# Designing an antibody against RelE

The target is RelE, the toxin of a bacterial addiction module. The binding site combines its N-terminal strand with neighbouring helices, loops and a second strand.

Target sequence: MVRIFVQTLSYMKLLDEKNITGLQEMIEDIILKNPHAGDVIPGLGGLRKLRVADPNRKKGKRGGLRILYLDVPKRELIYLIYLYGKDESENISNDVKKRIFTLVKAIKGE

Starting antibody Fv: VH: QVQLQQSGPELVRPGVSVKISCKGSGYNIAFHYMHWVKQSHAESLEWIGVISLLEDYLNYNQKFKDKATMTVDISSSTAYLELARLTSEDSAIYYCARNPIYSAYFDYWGQGTLVTVSS VL: DIVMTQTPKFLLVSAGDKVTITCKASQSVNYQLTWYQQKPGQSPKLLIYYAFRRAAGVPDRFTGSGYGTDFTFTISTVQAEDLAVYFCQQTFIIPLTFGGGTKVEIK

The two are predicted to dock like this:
């Protein structure tokens, strides 16, 4: 039995804006090998943050990407929820956090 | 209960524009994305694009980029599709369809709006 | 763009028959493959999402399977009310694309 990756449209938009060939396949491969690779973000219902290197960037910078995802093992689903660059923001805004929290609750059926 | 109510059929001459509406009820349009889909024949569905005002997201199928304009009015819970410089190739049924922000499949569709471009 | 090739184009069957429809993607869409039913004069209706999960209220005679590029939709025992055009759709890469449809007619 495999995990099914579900891209939200907000994630698809953010992924499309990065325009990085092979990025989605790389993200899926990392998470499939270890669904716990990302750190749990406190207070967001088990949402995880995964850091990946931007394959288009020359190394050595803080230009990595952050992937927010939710593993729902009982449904065998992994939701890809948000994506951003480290140099775009260290913290997502409170408004974005509230929308993400609402989304996580809807996914979990609360 | 969720409903997507589209405006009525349009019979228009070539070269004019038409604006189709899709009024949502029973849900908060700000937490869903709205899609537009063209059906030229019983067996031909084409995705036009998607719009979300909450994230200021707007993405068109490149095929329709110069033909279609999508907008949303949150205060009236209404999505709009404007089709410019109509030709006979634009004659079709146009659907609005929504997806919840946590998915990408269309769980509700409007009833469709027939656009007929007569010569 | 991902091309969705749907076969067959047309089926004429009797009530009680098994219907099998195939959808092939030009590149992998993982599990993000959706099946819709469009009855005459109606808008499409969601039947199956994520390749094999039935939407609420959809009878269990409708099933889906597949992963990657090759997907199958089955009606195990077709009924008169199943007369419709059936469409697959990939929701993995923008632009979202549909198969060409399969018209199912029942005698």
């Amino acid at each position: 039995m495999v995990r099914i990756f579900v891209q939200t449209l907000s994630y698809m938009k953010l992924l499309d804006e990065k325009n990085i060939t092979g990025l989605q396949e790389m993200i899926e491969d990392i998470i499939l090998k270890n669904p716990h690779a990302g750190d749990v973000i406190p207070g967001l219902g088990g949402l995880r943050k995964l850091r990946v290197a931007d394959p288009n960037r020359k190394k050595g910078k803080r230009g990595g990407l952050r992937i927010l995802y939710l593993d729902v093992p009982k449904r065998e689903l992994i939701y890809l929820i948000y994506l951003y660059g480290k140099d775009e923001s260290e913290n997502i805004s409170n408004d974005v956090k509230k929308r993400i929290f609402t989304l996580v609750k809807a996914i979990k059926g609360e | 209960q969720v409903q997507l109510q589209q405006s009525g059929p349009e019979l228009v001459r070539p070269g004019v524009s038409v604006k189709i509406s899709c009024k949502g009820s029973g849900y908060n349009i700000a937490f869903h994305y709205m899609h537009w889909v063209k059906q030229s024949h019983a067996e031909s569905l084409e995705w036009i694009g998607v719009i979300s005002l909450l994230e200021d997201y707007l993405n068109y199928n490149q095929k329709f980029k110069d033909k279609a304009t999508m907008t949303v009015d949150i205060s009236s819970s209404t999505a709009y599709l404007e089709l410019a410089r109509l030709t006979s190739e634009d004659s079709a049924i146009y659907y609005c369809a929504r997806n919840p922000i946590y998915s990408a499949y269309f769980d509700y569709w409007g009833q469709g709006t027939l656009v007929t471009v007569s010569s | 763009d991902i091309v969705m090739t749907q076969t067959p184009k047309f089926l004429l069957v009797s009530a009680g028959d098994k219907v099998t429809i195939t959808c092939k993607a030009s590149q992998s869409v993982n599990y993000q493959l959706t099946w819709y039913q469009q009855k005459p004069g109606q808008s499409p209706k969601l039947l199956i999402y994520y390749a094999f999960r039935r939407a609420a209220g959809v009878p269990d005679r409708f099933t889906g399977s597949g992963y990657g590029t090759d997907f199958t939709f089955t009606i195990s025992t077709v009924q008169a009310e199943d007369l419709a055009v059936y469409f697959c759709q990939q929701t993995f890469i923008i632009p979202l694309t549909f198969g060409g449809g399969t018209k199912v007619e029942i005698k």

H: and L: mark the binder's heavy and light chains, each numbered sequentially; unprefixed residues belong to the target. All structures and binding outcomes here are model predictions, not experimental findings.

## H:L54P, L:N30V, L:L96Q

Problem. H:L54 (CDR-H2) grazes R99, L:N30 (CDR-L1) hydrogen-bonds to E28, and L:L96 (CDR-L3) brushes M12. Do these swaps loosen the binder's hold?

Solution. Yes, the predicted hold is far weaker. The model cannot place this mutant reliably, so its contacts are unknown. Valine cannot replace asparagine's side-chain hydrogen bond, but no single swap can be blamed.

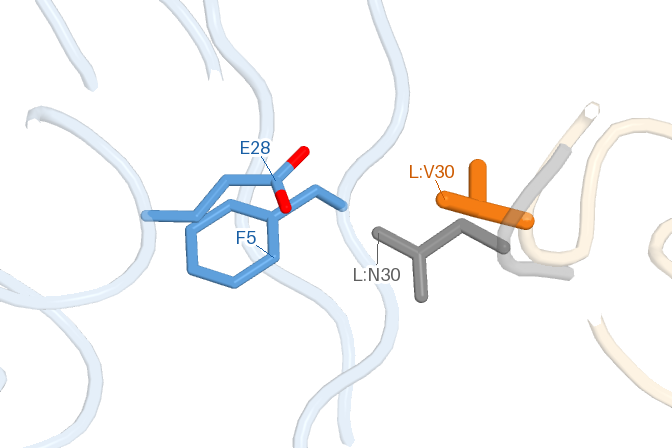
L:N30V near F5 and E28, with the old side chain gray, the new one orange and target residues blue. Throughout, dashed lines are the polar contacts of just the one model drawn; some don't hold up in repeat predictions, and the text doesn't count them.

## H:S103T, L:T91I, L:F92I

Problem. H:S103 (CDR-H3) skims V6 and Q7. In CDR-L3, L:T91 grazes M12, while L:F92 lies against Q7 and Q24, its backbone hydrogen-bonding to Q7. How would binding shift?

Solution. It would probably not shift, so the starting design stays. All the new side chains make only glancing contact. The contacts do not explain why losing phenylalanine's interactions is tolerated.

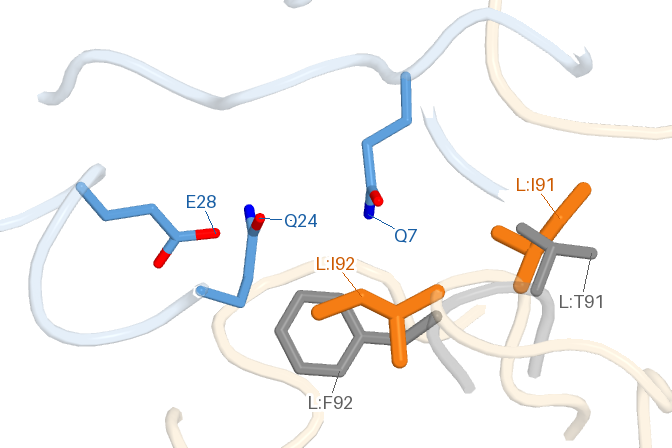
L:F92I and L:T91I near Q7, Q24 and E28.

## L:L96M

Problem. L:L96 only brushes M12. Does methionine reduce affinity?

Solution. No, predicted affinity seems steady, and the swap is not kept. Flexible methionine settles against M12, but this extra nonpolar contact apparently adds little.

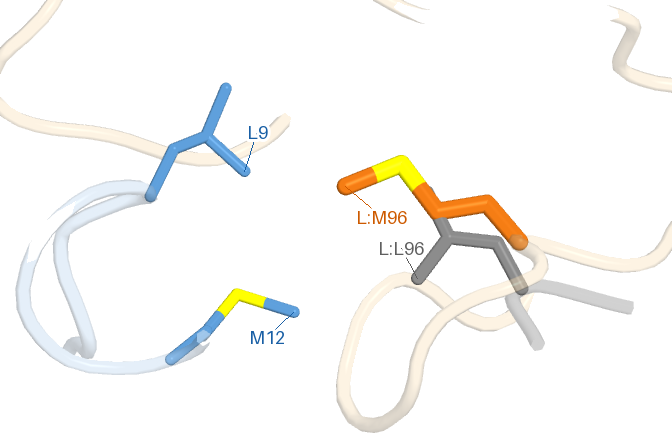
L:L96M near L9 and M12.

## L:F92R

Problem. L:F92 rests against the polar Q7 and Q24. Where does the arginine mutant land relative to the best design so far?

Solution. Above it in predicted binding, and the swap is kept. Arginine preserves the backbone bond to Q7 and forms salt bridges with E25 and E28, while H:L54 gains contact with T102. A long, positive side chain likely suits this acidic helix face.

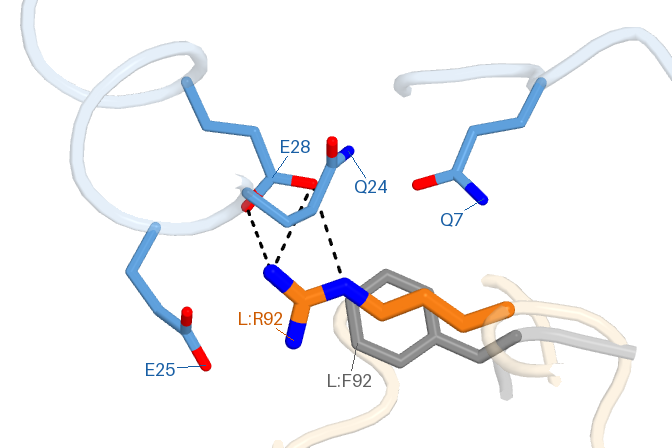
L:F92R near Q7, Q24, E25 and E28.

## H:Y57A, L:Y31H, L:Y50D

Problem. H:Y57 (CDR-H2) meets L9 and K13 and hydrogen-bonds to L9's backbone. L:Y31 (CDR-L1) covers V2 and I4; L:Y50 (CDR-L2) covers I4, V6 and L77. How do these swaps rate?

Solution. Harmful to predicted binding, most likely. Alanine retains only L9, histidine and aspartate only I4, and L:R53 loses its bond to R75's backbone. Reduced cover of hydrophobic surface probably contributes.

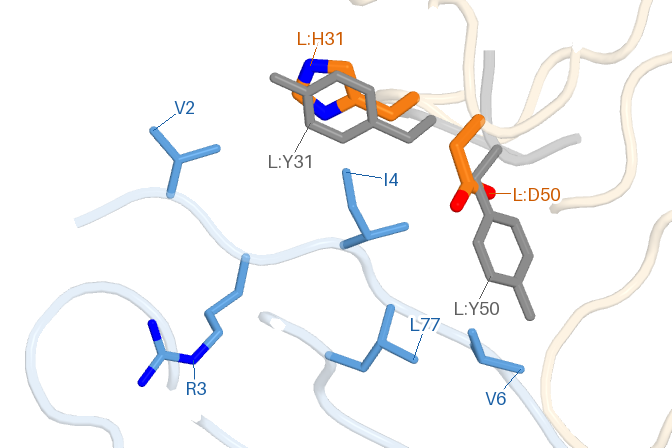
L:Y50D and L:Y31H near V2, I4, V6 and L77.

## H:Y33W

Problem. H:Y33 (CDR-H1) sits against L9. Does tryptophan weaken the hold?

Solution. Yes, the computed hold is reduced, although tryptophan reaches both T8 and L9. The contacts offer no clear explanation; the larger ring may fit less comfortably.

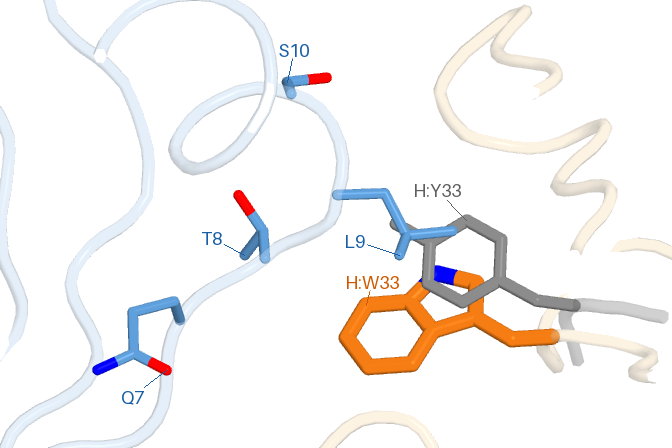
H:Y33W near T8, L9 and S10.

## L:I94L

Problem. L:I94 (CDR-L3) leans on M12. How would binding shift with leucine?

Solution. It is predicted to strengthen, and the swap joins L:F92R. Leucine still meets M12, and H:E55 gains contact with L9 and S10. Moving the side chain's branch outward may let neighbouring loops seat better.

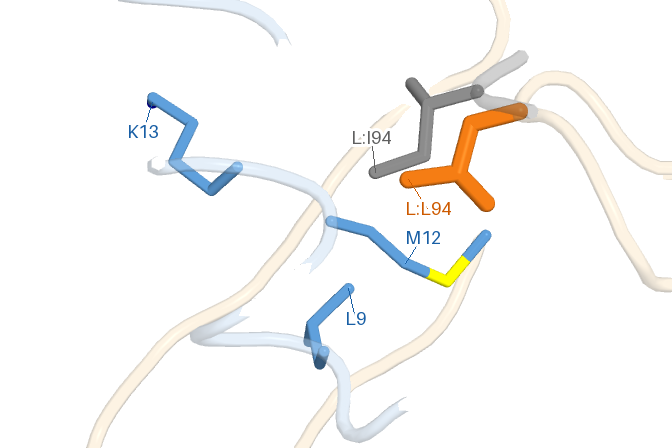
L:I94L near L9, M12 and K13.

## H:L53N, H:Y57L, L:F52S

Problem. H:L53 (CDR-H2) has no lasting contact, H:Y57 meets L9 and K13, and L:F52 (CDR-L2) covers V2 and I4. Do these swaps reduce affinity?

Solution. Yes, modelled affinity decreases. Leucine keeps tyrosine's partners and asparagine stays clear, but serine leaves V2 and I4. H:Y33 and H:E55 also lose hydrogen bonds to L9's backbone. Losing the ring at L:52 is a plausible cause, though not isolated.

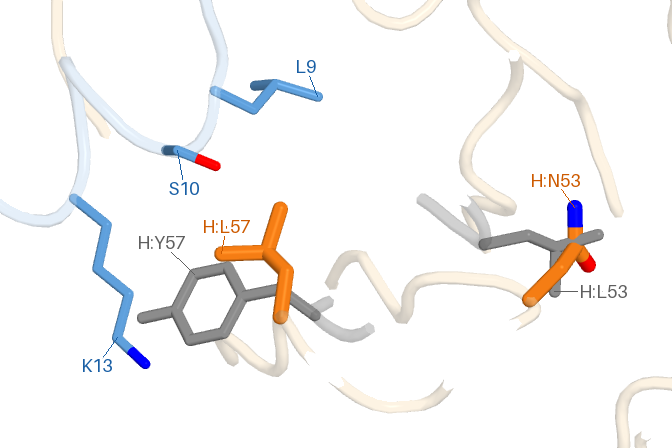
H:Y57L and H:L53N near L9, S10 and K13.

## H:Y33H, H:L54F, L:I93T

Problem. H:Y33 contacts L9 and hydrogen-bonds to its backbone, H:L54 touches T102, and L:I93 (CDR-L3) grazes M12. Where does this mutant land?

Solution. Above the best design so far in predicted binding, and all three swaps are kept. Phenylalanine spreads over R99, T102 and L103, adding a backbone hydrogen bond to R99. Histidine touches L9 without the old bond, threonine remains peripheral, and L:Q32 gains a bond to F5's backbone. Broader helix coverage may help, but the credit cannot be divided.

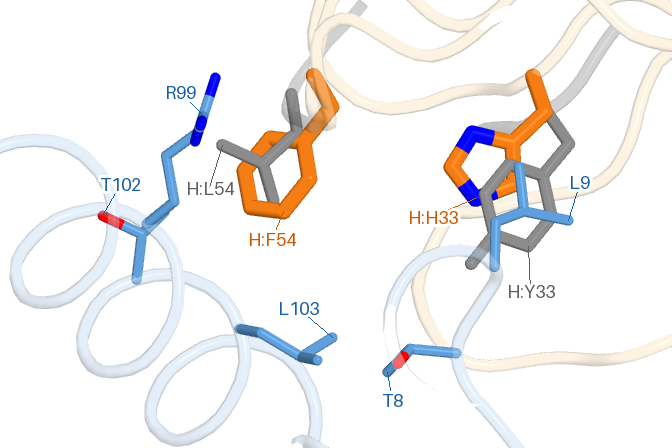
H:L54F and H:Y33H near L9, R99, T102 and L103.

## L:Y31L, L:R92H, L:T93I

Problem. L:Y31 covers V2 and I4, L:R92 touches Q24 and pairs with E25 and E28, and L:T93 skims M12 and Q24. How do these swaps rate?

Solution. Very harmful, the model suggests. Leucine loses V2, histidine hydrogen-bonds to Q7 but forms no salt bridges, and isoleucine just grazes M12. Lost charge pairing and nonpolar cover could both matter.

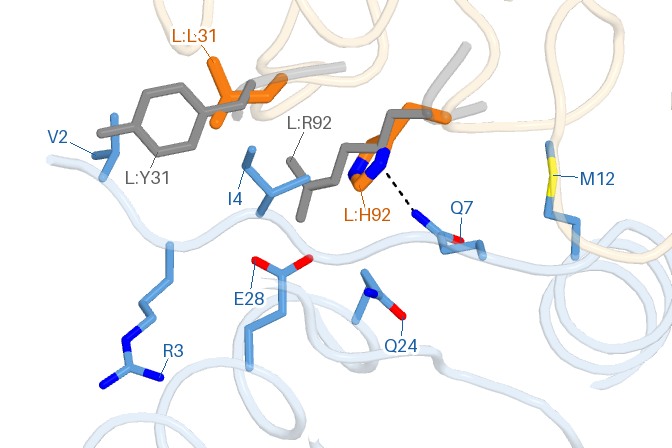
L:R92H and L:Y31L near V2, I4, Q7 and E28.

## L:Y31D

Problem. L:Y31 lays its ring across V2 and I4. Does aspartate loosen the hold?

Solution. Yes, the predicted hold is greatly reduced. Only I4 stays in contact, and the L:Q32 bond to Q7, the L:R53 salt bridge to E76 and the H:E55 bond to L9 disappear. A short, charged group probably suits this hydrophobic patch poorly, unsettling the wider interface.

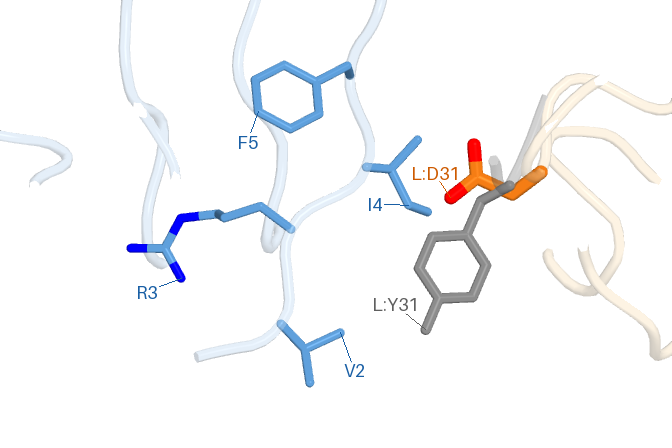
L:Y31D near V2, R3, I4 and F5.

## L:Y31K, L:R53G, L:R92N

Problem. L:Y31 covers V2 and I4, and L:R92 pairs with E25 and E28. L:R53 (CDR-L2) pairs with E76 and hydrogen-bonds to R75's backbone. How would binding shift?

Solution. It is expected to weaken sharply. Lysine retains only I4, glycine makes no lasting contact, and asparagine bonds to Q7 instead of the glutamates. Losing salt bridges and aromatic cover together likely compounds the cost.

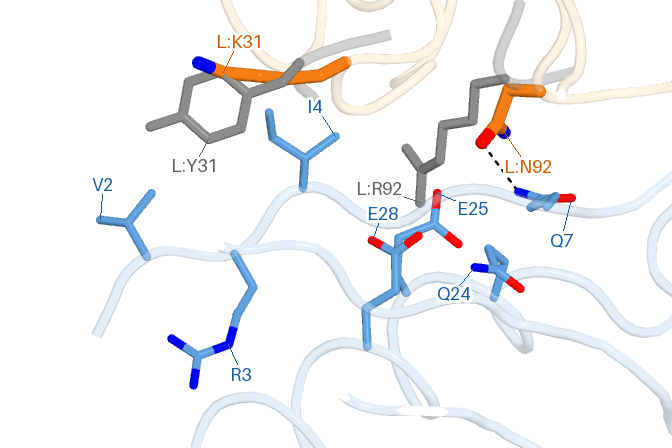
L:R92N and L:Y31K near V2, I4, Q7, E25 and E28.

## L:R53E

Problem. L:R53 engages E76 and the backbone of R75. Does glutamate reduce affinity?

Solution. Yes, predicted affinity decreases, and both interactions vanish. Glutamate cannot donate arginine's hydrogen bond and is probably repelled by E76.

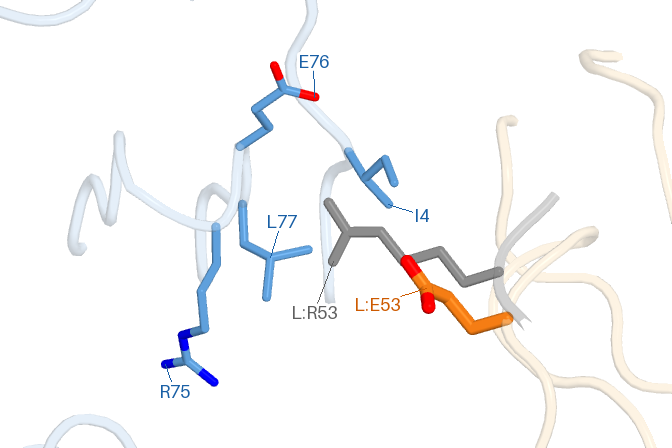
L:R53E near R75, E76 and L77.

## H:F54E

Problem. H:F54 lies across R99, T102 and L103. Where does the glutamate mutant land?

Solution. Far below the best design so far in predicted binding. Glutamate finds no stable partner, not even the positive R99, and H:E55 loses its bonds to L9 and S10. This patch appears to reward nonpolar bulk over negative charge.

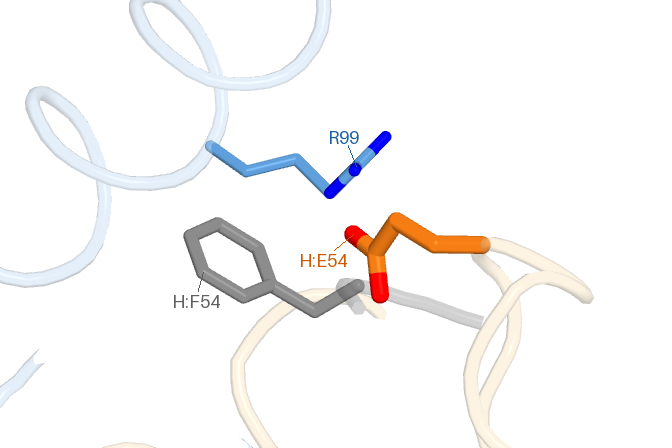
H:F54E near R99, with the old binder laid onto the new pose.

## L:Y31K, L:F52L, L:T91V

Problem. L:Y31 and L:F52 both cover V2 and I4, while L:T91 skims Q7 and M12. How do these swaps rate?

Solution. Most likely very harmful to modelled binding. Lysine keeps only I4, leucine loses both partners, and valine contacts as lightly as threonine. Removing both rings probably exposes V2, although their separate effects are unresolved.

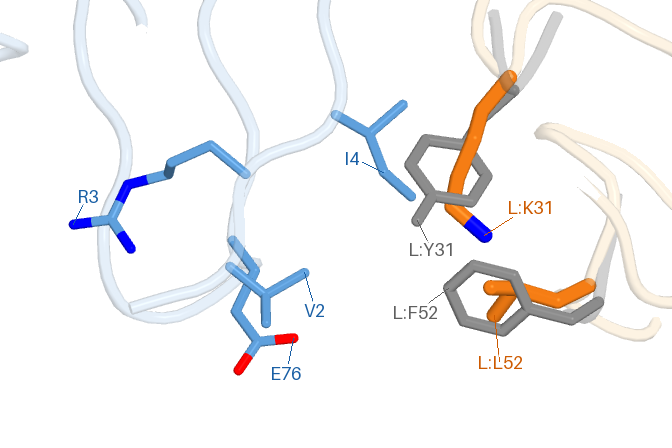
L:Y31K and L:F52L near V2, R3, I4 and E76.

## H:N28D, H:Y57I, H:L58I, L:P95Q

Problem. H:Y57 meets L9 and K13. H:N28 (CDR-H1), H:L58 (CDR-H2) and L:P95 (CDR-L3) have no persistent target contacts. Do these swaps weaken the hold?

Solution. No, the predicted hold becomes firmer, and all four are kept. H:I57 touches L9, S10 and K13, and L:L94 gains K13. The other swapped residues stay clear but might influence loop shape, so isoleucine's fit is only one possible explanation.

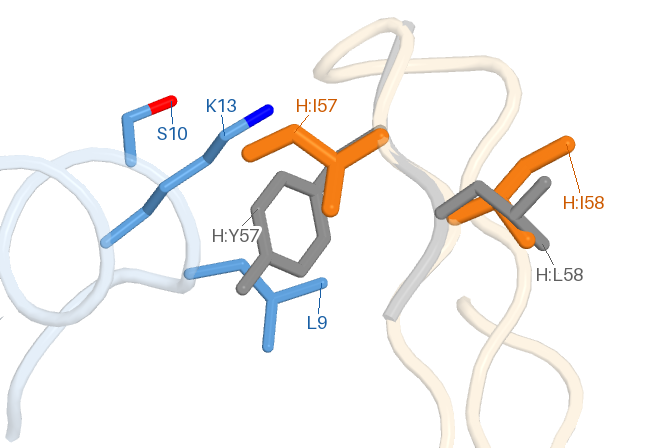
H:Y57I and H:L58I near L9, S10 and K13.

## The resulting design

The best design overall carries H:N28D, H:Y33H, H:L54F, H:Y57I, H:L58I, L:F92R, L:I93T, L:I94L and L:P95Q. Its predicted binding is far better than the start's, and its interface is modelled with confidence.

Final sequence: VH: QVQLQQSGPELVRPGVSVKISCKGSGYDIAFHHMHWVKQSHAESLEWIGVISLFEDIINYNQKFKDKATMTVDISSSTAYLELARLTSEDSAIYYCARNPIYSAYFDYWGQGTLVTVSS VL: DIVMTQTPKFLLVSAGDKVTITCKASQSVNYQLTWYQQKPGQSPKLLIYYAFRRAAGVPDRFTGSGYGTDFTFTISTVQAEDLAVYFCQQTRTLQLTFGGGTKVEIK

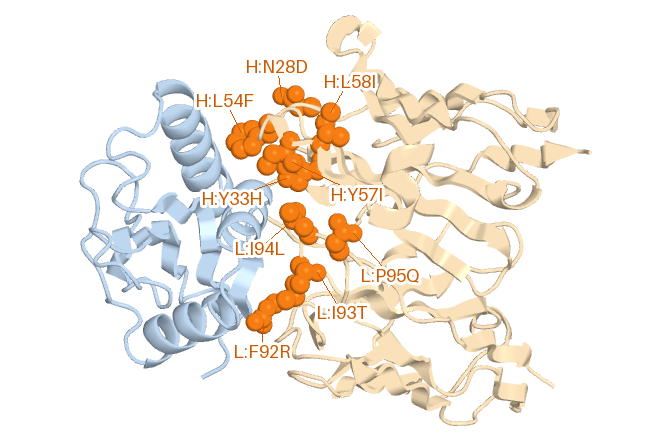
The final complex, with the target pale blue, the binder pale orange and side chains that differ from the start as orange spheres.

## What RelE wants from a binder

The predictions favor aromatic cover on hydrophobic surface: L:Y31 and L:F52 over V2 and I4, L:Y50 over I4, V6 and L77, and H:F54 over R99, T102 and L103. Evidence is strongest at L:31 and H:54, where single acidic swaps are very costly.

They also favor arginines facing glutamates, with L:R92 opposite E25 and E28 and L:R53 opposite E76.

Around L9, M12 and K13, the favored design uses medium-sized side chains: H:H33, H:V50, H:I57 and L:L94. Hydrogen bonds from H:E55, L:N30, L:Q32 and the backbone of H:Y102 complete the interface, though their individual worth is untested.

The predictions argue against acidic residues at L:31, L:53 or H:54, tryptophan at H:33, and stripping the rings from the N-terminal strand.